Nanobody design against an HxlR family transcriptional regulator

Target, a DNA-binding HxlR family regulator from Methanococcus maripaludis: MILKVLSKKNMKEILELLYKHDELYFSQFLQKLGLNHNTISRVLNELIDLEMVSKREDDTGGHKLSKTYYKITEKGKKVIIFYELESVFEDLKPDQKIVYQIVSK

Starting nanobody: QVQLQESGGGLVQAGGSLRLSCAASGIDSSFNPMAWYRQTPGKQRERIAIIISEELLLYVDSVKGRFTISRDDAKNTMYLQMNSLIPEDTAVYYCNLEINYAGRRTDFWGRGTQVTVSS

Folding the sequences together gives this model.
């Protein structure tokens, strides 16, 4: 389930962008990725449904336009590891042995 | 610009220890994968250890239990503690920083530091 979702088009780009910046408002995705509005909105809503991203409204007390901010969650940060492992596994030689070490903080 | 500078190499007798450092400048290396590679003459550069995230490290089997990779984010520096060295560890050791941003991968490399293990 999770790997199928993470492999969807534009999922990686948007999640990685949030990983580096921690929080962005919607138009920053347009500026940084060159993707159309509907694509960004669909991916963000899916990431929110998966609890990998959260959103907040910046309520300015009756201001004409408020900004919606999107922030990567701690779950989203851990999920990034799937993208980083992909490159490690693509570079494995057929009989290469590796050792994983999980470190608790 | 982005620069990686390895240090700590040198000549050491078999059974000895060395600690390699890789200082990053021109970019914050925090939360980015960093790795140590090594290369002997006539062979391809091989990755021997990688910090994938602060929670996950990988090692090739030949250095398991002898080498420890770590990172000090405050100093923007990665380390490789090398214990129980054997002559087969003789190589040039390279630092690598992998930047993943908006679906694009960029790799930065240091110039390398020589490690020589005498028998």
């Amino acid at each position: 389930m999770i790997l199928k979702v993470l492999s969807k088009k534009n999922m990686k780009e948007i999640l990685e962008l949030l990983y580096k910046h921690d929080e962005l408002y919607f138009s920053q995705f347009l500026q940084k990725l060159g993707l159309n509005h509907n694509t960004i909105s669909r991916v963000l809503n899916e990431l929110i449904d998966l609890e990998m991203v959260s959103k907040r409204e910046d309520d300015t007390g009756g201001h004409k336009l408020s900004k919606t901010y999107y922030k990567i969650t701690e779950k989203g940060k851990k999920v990034i590891i799937f993208y980083e492992l992909e490159s490690v596994f693509e570079d494995l030689k057929p009989d290469q042995k590796i050792v994983y070490q999980i470190v608790s903080k | 610009q982005v620069q990686l500078q390895e240090s700590g190499g040198g000549l050491v007798q078999a059974g000895g220890s060395l600690r390699l450092s890789c200082a990053a400048s021109g970019i914050d290396s925090s939360f980015n994968p960093m790795a140590w590679y090594r290369q002997t003459p006539g062979k391809q550069r091989e990755r021997i250890a990688i910090i994938i995230s602060e929670e996950l490290l990988l090692y090739v089997d030949s250095v398991k239990g002898r080498f420890t990779i770590s990172r000090d984010d405050a100093k923007n520096t990665m380390y490789l503690q090398m214990n129980s060295l054997i002559p087969e560890d003789t190589a040039v050791y390279y630092c690598n920083l992998e930047i993943n941003y908006a679906g694009r991968r960029t790799d930065f490399w240091g110039r390398g530091t020589q490690v020589t293990v005498s028998s």

Residues are numbered sequentially along each chain, not by an antibody scheme. None of these nanobodies has been made or assayed, so all structures and binding effects are predictions.

The site combines target helices, around E13 to H21 and K77 to D91, with a strand running from I98 to I102. In the starting design, binder L57 and Y59 in CDR2 pair backbone to backbone with that strand, while I52, L56 and L58 meet a largely hydrophobic patch of target I81, L85, V88, I98 and Y100. CDR1 and CDR3 reach the helix carrying target E16 to H21, and framework R47 forms a salt bridge with target D91. Each design makes a replacement in the current lead, initially the starting nanobody, and is compared with it.

Design 1. F31R, in CDR1, comes out ahead in the prediction and becomes the current lead. The phenylalanine only rests against target Y19. Arginine keeps that contact and adds a hydrogen bond to the Y19 backbone and a salt bridge with target D22. It also brings its positive charge near target K77, but the new polar interactions appear to outweigh that repulsion.

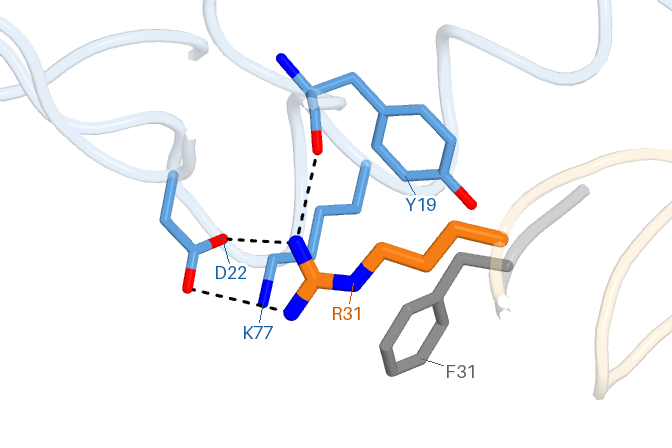
F31R beside target Y19, D22 and K77, with the old side chain in gray, the new one in orange and target residues in blue. Each close-up shows one of several predicted models, with close polar atoms joined by dashes; the discussion ignores those that don't recur across predictions.

Design 2. With A102N, in CDR3, predicted affinity falls sharply, and alanine stays. The alanine only grazes target E13, E16, L17 and L33, and asparagine brushes the same set apart from L17. Next door, binder Y101 loses both its packing and its hydrogen bond with target H21. Binder N100 gains a hydrogen bond to target E84, though binder E98 now sits close to that like charge. The larger side chain probably shifts the loop at the expense of Y101.

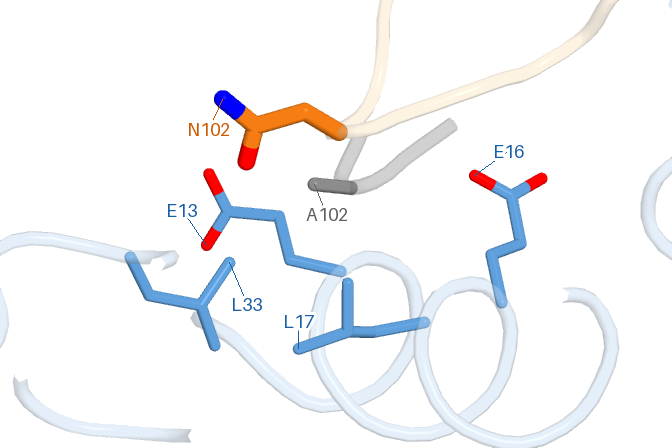
A102N with target E13, E16, L17 and L33.

Design 3. Y101F, also in CDR3, finishes far behind in the prediction and is dropped. The tyrosine lies against target L17, K20 and H21 and hydrogen-bonds to H21. Phenylalanine, which lacks only the hydroxyl, holds on to L17 and K20 but lets go of H21 entirely. Further away, binder L56 gains contact with target L85, while binder I52 and E54 part from target V88 and K105. The hydroxyl seems to be important for seating the ring.

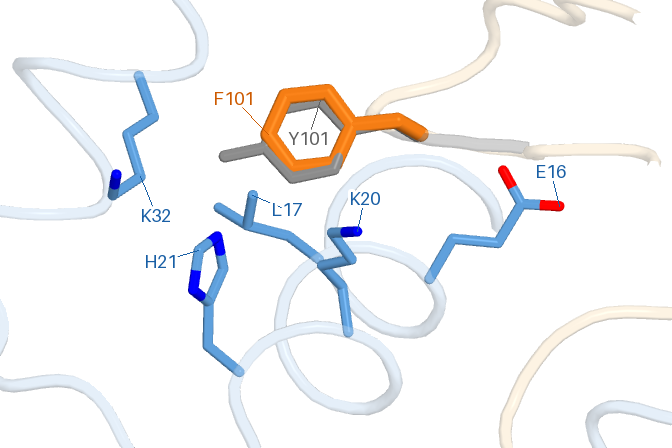
Y101F among target E16, L17, K20, H21 and K32.

Design 4. Y101Q brings a large fall in predicted affinity, so the lead keeps its tyrosine. Glutamine touches and hydrogen-bonds to target K20, but engages neither L17 nor H21, and the backbone of binder G103 loses its hydrogen bond to target E16. Taken with design 3, this suggests that neither a ring nor a polar group is enough alone, and that tyrosine suits the position by supplying both.

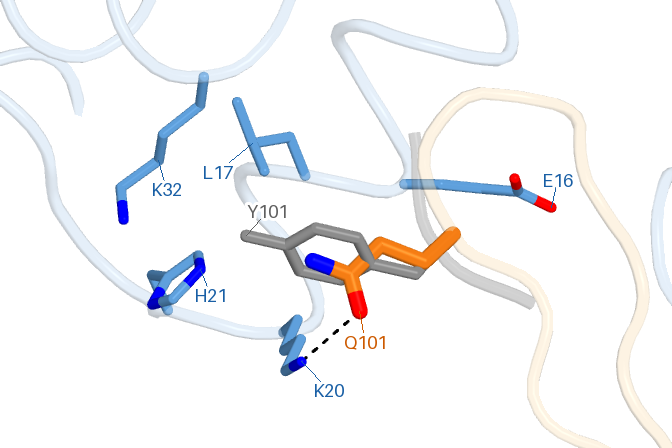
Y101Q among target E16, L17, K20, H21 and K32.

Design 5. E98Q, in CDR3, leaves predicted affinity about where it was and is not kept. Glutamate and glutamine each hydrogen-bond to target S87, an interaction that does not need a negative charge. Binder E54 loses contact with target K105, at no evident cost.

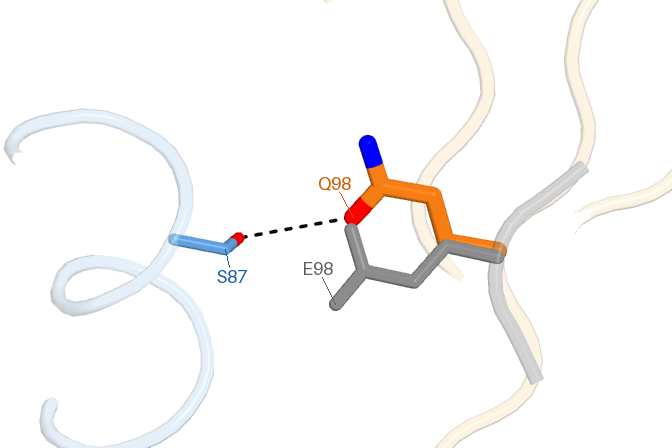
E98Q next to target S87.

Design 6. L58Y, in CDR2, comes out far behind in the prediction, and leucine remains. The leucine nestles against target I98 and Y100, between the binder residues that pair with the target strand. The tyrosine variant cannot be placed reliably on the target, so there are no new contacts to compare. A bulky ring with a polar tip may fit poorly in this hydrophobic spot.

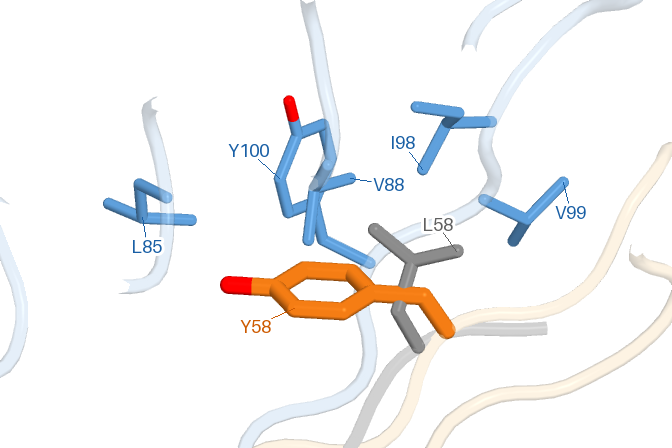
L58Y with target L85, V88, I98, V99 and Y100.

Design 7. S30K, in CDR1, comes out level in the prediction, and the lead is unchanged. Neither serine nor lysine makes a lasting contact with the target. Although the position adjoins binder R31, an extra positive charge here apparently finds no partner.

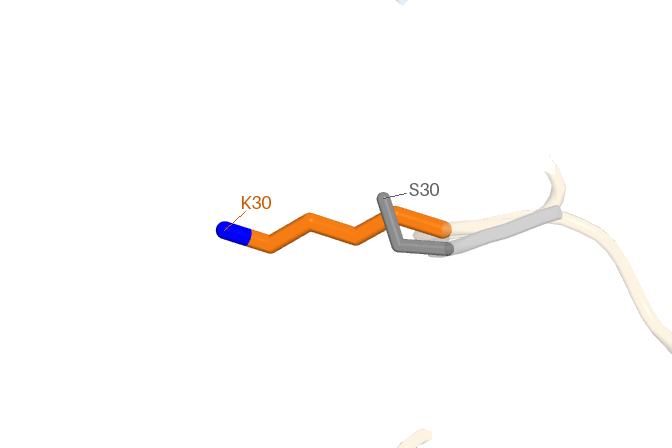
S30K, with no target residue near enough to draw.

Design 8. For G103R, in CDR3, predicted affinity falls steeply, and the replacement is discarded. Glycine hydrogen-bonds through its backbone to target E16. Arginine gives this up to lie along target E13 and form a salt bridge with it. Meanwhile binder Y101 loses its contact with target L17 and its hydrogen bond to H21. Added contacts from binder I52 and L56 to target E84 and L85 do not compensate. The loop may need glycine's small size or backbone freedom to sit close to the helix.

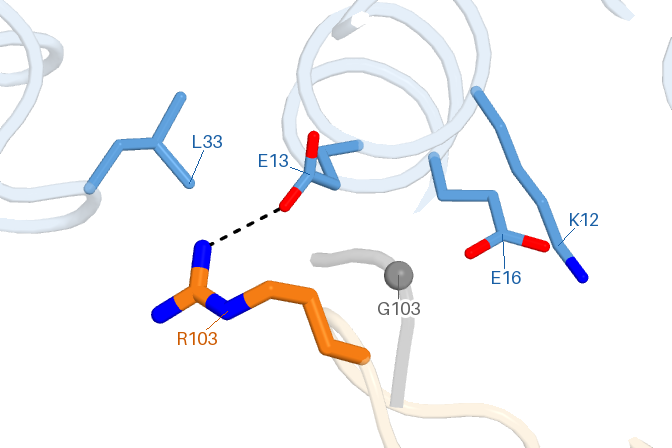
G103R with target K12, E13, E16 and L33.

Design 9. A102Y lands far behind in the prediction and is set aside. Where alanine makes only light contact, tyrosine presses against target K32 and L33 and hydrogen-bonds to the K32 backbone. However, binder Y101 loses its hydrogen bond to target H21, binder R31 loses its salt bridge with target D22, and binder L58 leaves target I98. Making room for the ring seems to disturb the binder well beyond CDR3.

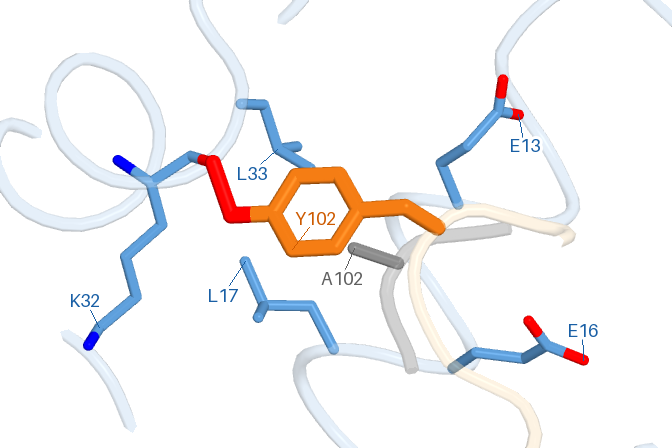
A102Y with target E13, E16, L17, K32 and L33.

Design 10. With I52L, in CDR2, predicted affinity rises, and this becomes the current lead, carrying F31R+I52L. Isoleucine contacts target I81 and V88, whereas leucine settles against E84 and L85 on the same helix. The adjacent binder S53 now touches target Y19 and makes backbone hydrogen bonds to Y19 and E84. In exchange, binder E54, L58 and Y59 lose contact with target K105, I98 and Q101, respectively. The two side chains are equal in size, so moving the branch point away from the backbone probably lets the loop sit more snugly.

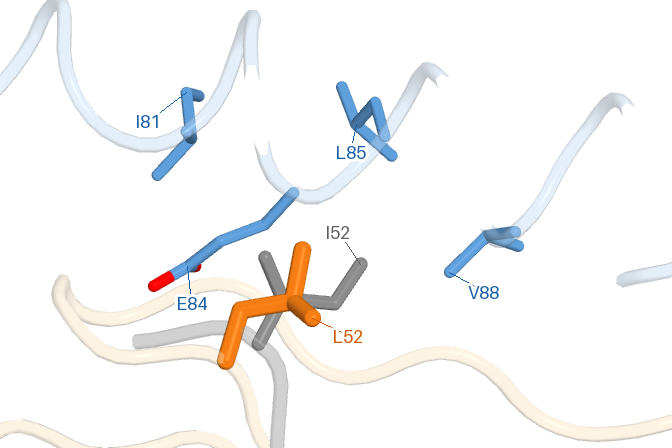
I52L with target I81, E84, L85 and V88.

Design 11. L52Y comes out far behind the new lead in the prediction and is not adopted. Leucine's contacts with target E84 and L85 have no counterpart to inspect, because the variant has no dependable modelled position on the target. Tyrosine is plausibly too large for the space between CDR2 and this helix.

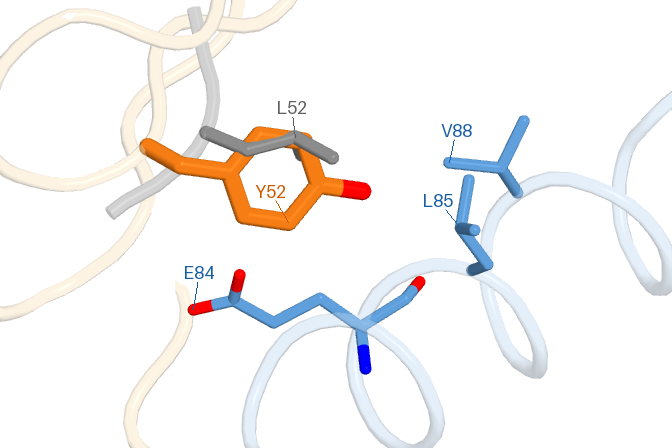
L52Y with target E84, L85 and V88.

Design 12. G103T, in CDR3, causes a large drop in predicted affinity, and glycine is retained. The placement of this variant is uncertain, so the fate of the backbone hydrogen bond to target E16 is unknown. With both a long, charged side chain and a short, branched one faring badly, the likely requirement is a residue with no side chain at all.

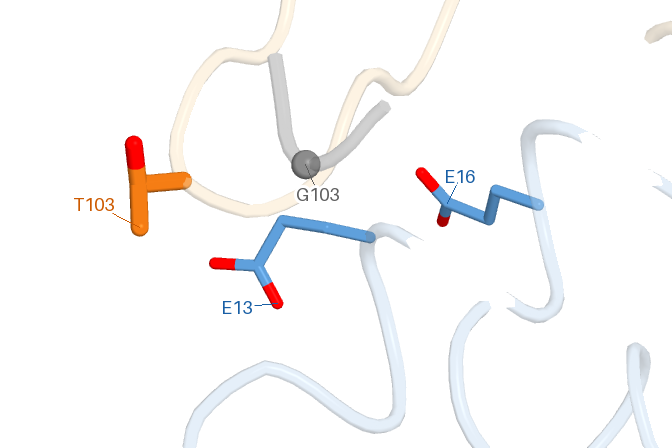
G103T, laid onto the earlier design's pose, near target E13 and E16.

Design 13. Under L52E, predicted affinity falls heavily, and the lead keeps L52. No trustworthy binding arrangement emerges to explain the result. Glutamate in the leucine's place would put a negative charge beside both the acidic target E84 and the hydrophobic L85, and neither neighbor should suit it.

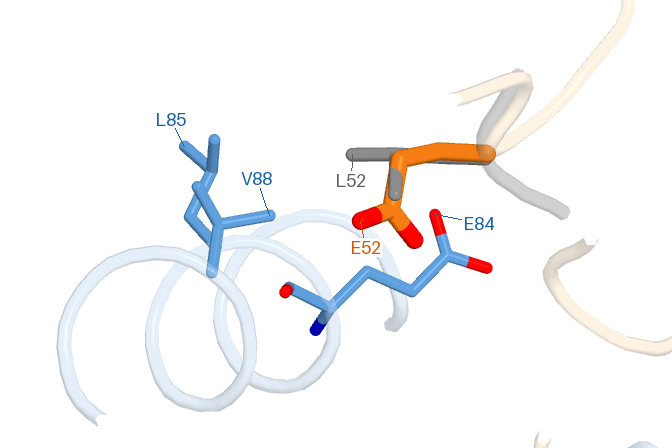
L52E with target E84, L85 and V88.

Design 14. E98Q, now on the F31R+I52L background, again makes no real difference in the prediction and is left out. In this lead the glutamate only skims target S87, and glutamine does the same. The charge at this position appears to matter little on either background.

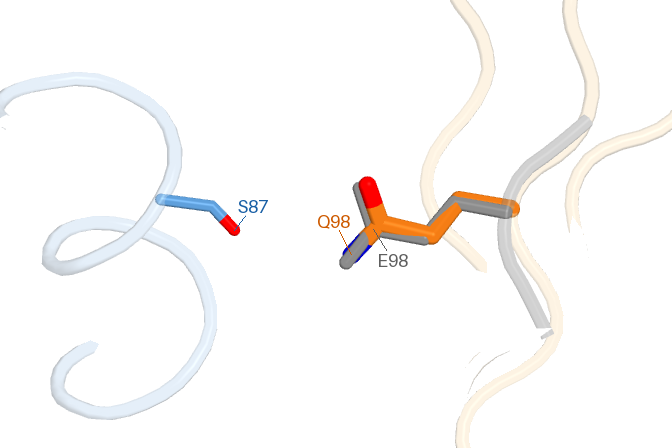
E98Q in the F31R+I52L background, next to target S87.

Design 15. D28S, in CDR1, holds predicted affinity roughly steady and is not carried forward. Neither aspartate nor serine stays in touch with the target. Like position 30, this part of the loop seems to lie outside the interface.

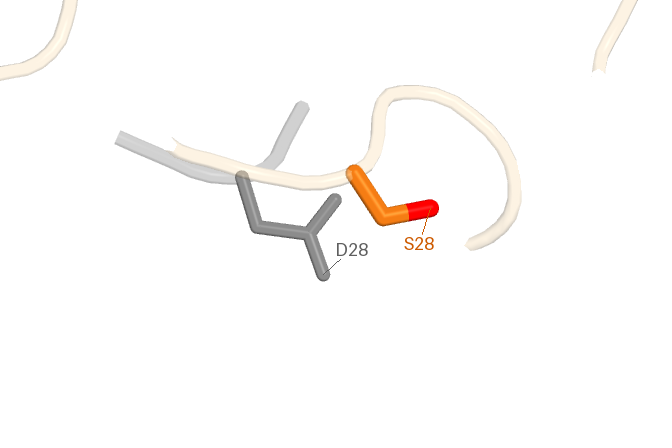
D28S, with no target residue close enough to show.

Design 16. E55F, in CDR2, comes out behind in the prediction, so glutamate stays. Both residues form a backbone-to-backbone hydrogen bond with target V103, but the side chain contact moves from V103 to K105. Binder L56 gains target I81, while binder S53 loses its backbone hydrogen bond to target Y19, binder E54 its packing against Y19, and binder L58 its contact with target L85. The ring may draw CDR2 away from the helices.

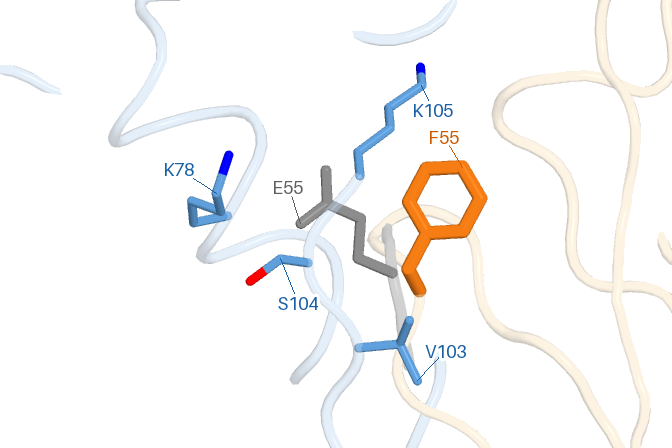
E55F with target K78, V103, S104 and K105.

Design 17. A102K, in CDR3, makes predicted affinity fall a long way and is rejected. Lysine turns alanine's glancing contacts into firmer ones with target L17, K32 and L33, and hydrogen-bonds to the K32 backbone. There are gains elsewhere too, including a salt bridge from binder E55 to target K78. Yet binder S53 loses the packing against target Y19 and the backbone hydrogen bonds to Y19 and E84 that arrived with I52L. As with asparagine and tyrosine, a larger residue here seems to unsettle contacts in other places.

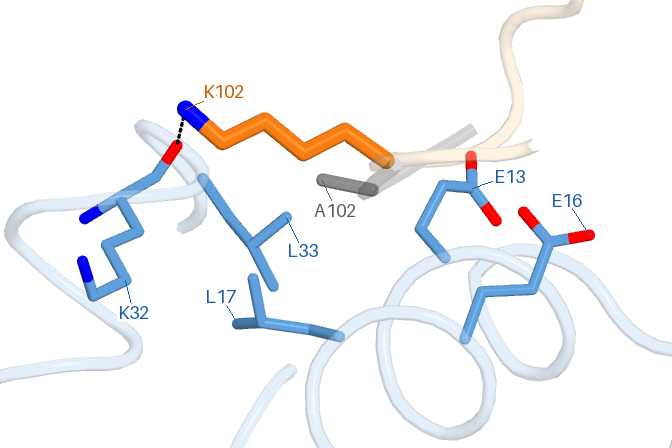
A102K with target E13, E16, L17, K32 and L33.

The best design overall is design 10, F31R+I52L. It comes out far ahead of the starting nanobody in the prediction, and its modelled interface is of moderate confidence.

Final nanobody: QVQLQESGGGLVQAGGSLRLSCAASGIDSSRNPMAWYRQTPGKQRERIAIILSEELLLYVDSVKGRFTISRDDAKNTMYLQMNSLIPEDTAVYYCNLEINYAGRRTDFWGRGTQVTVSS

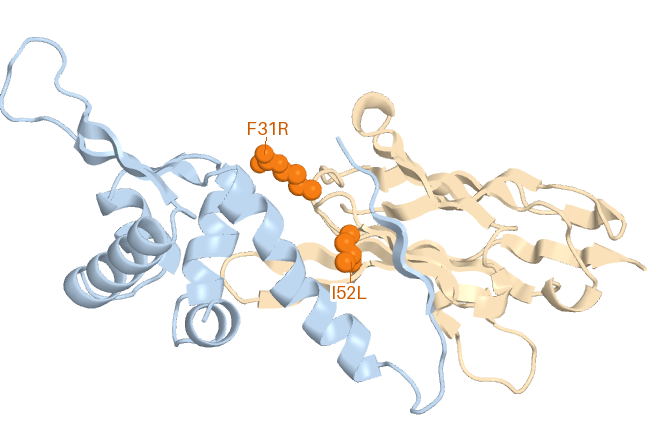
The whole final complex, with the target in pale blue, the binder in pale orange and the side chains that differ from the start as orange spheres.

Against this target, the predictions favor a binder that pairs with the exposed strand and fits closely against the helices beside it. In the final model, binder E55, L57, Y59 and D61 make backbone hydrogen bonds to target V103, Q101, V99 and K97, while binder L52, L56 and L58 gather around target L85. Leucine is preferred at 52 over isoleucine, and strongly over tyrosine or glutamate. Position 58 favors leucine over tyrosine, and 55 favors glutamate over phenylalanine.

Around this core, the predictions favor arginine at 31, reaching target Y19 and D22. Binder S53 links target Y19 and E84, and binder E54 and R47 form salt bridges with target K78 and D91, though none of these positions was varied. In CDR3, the preference is for tyrosine at 101, with its ring against target L17 and K20 and a hydrogen bond to H21, followed by a small alanine at 102 and glycine at 103. Larger side chains at 102 and 103 are best avoided, since they lower predicted affinity even when they add hydrogen bonds or a salt bridge of their own. The replacements tried at 28, 30 and 98 have little predicted effect.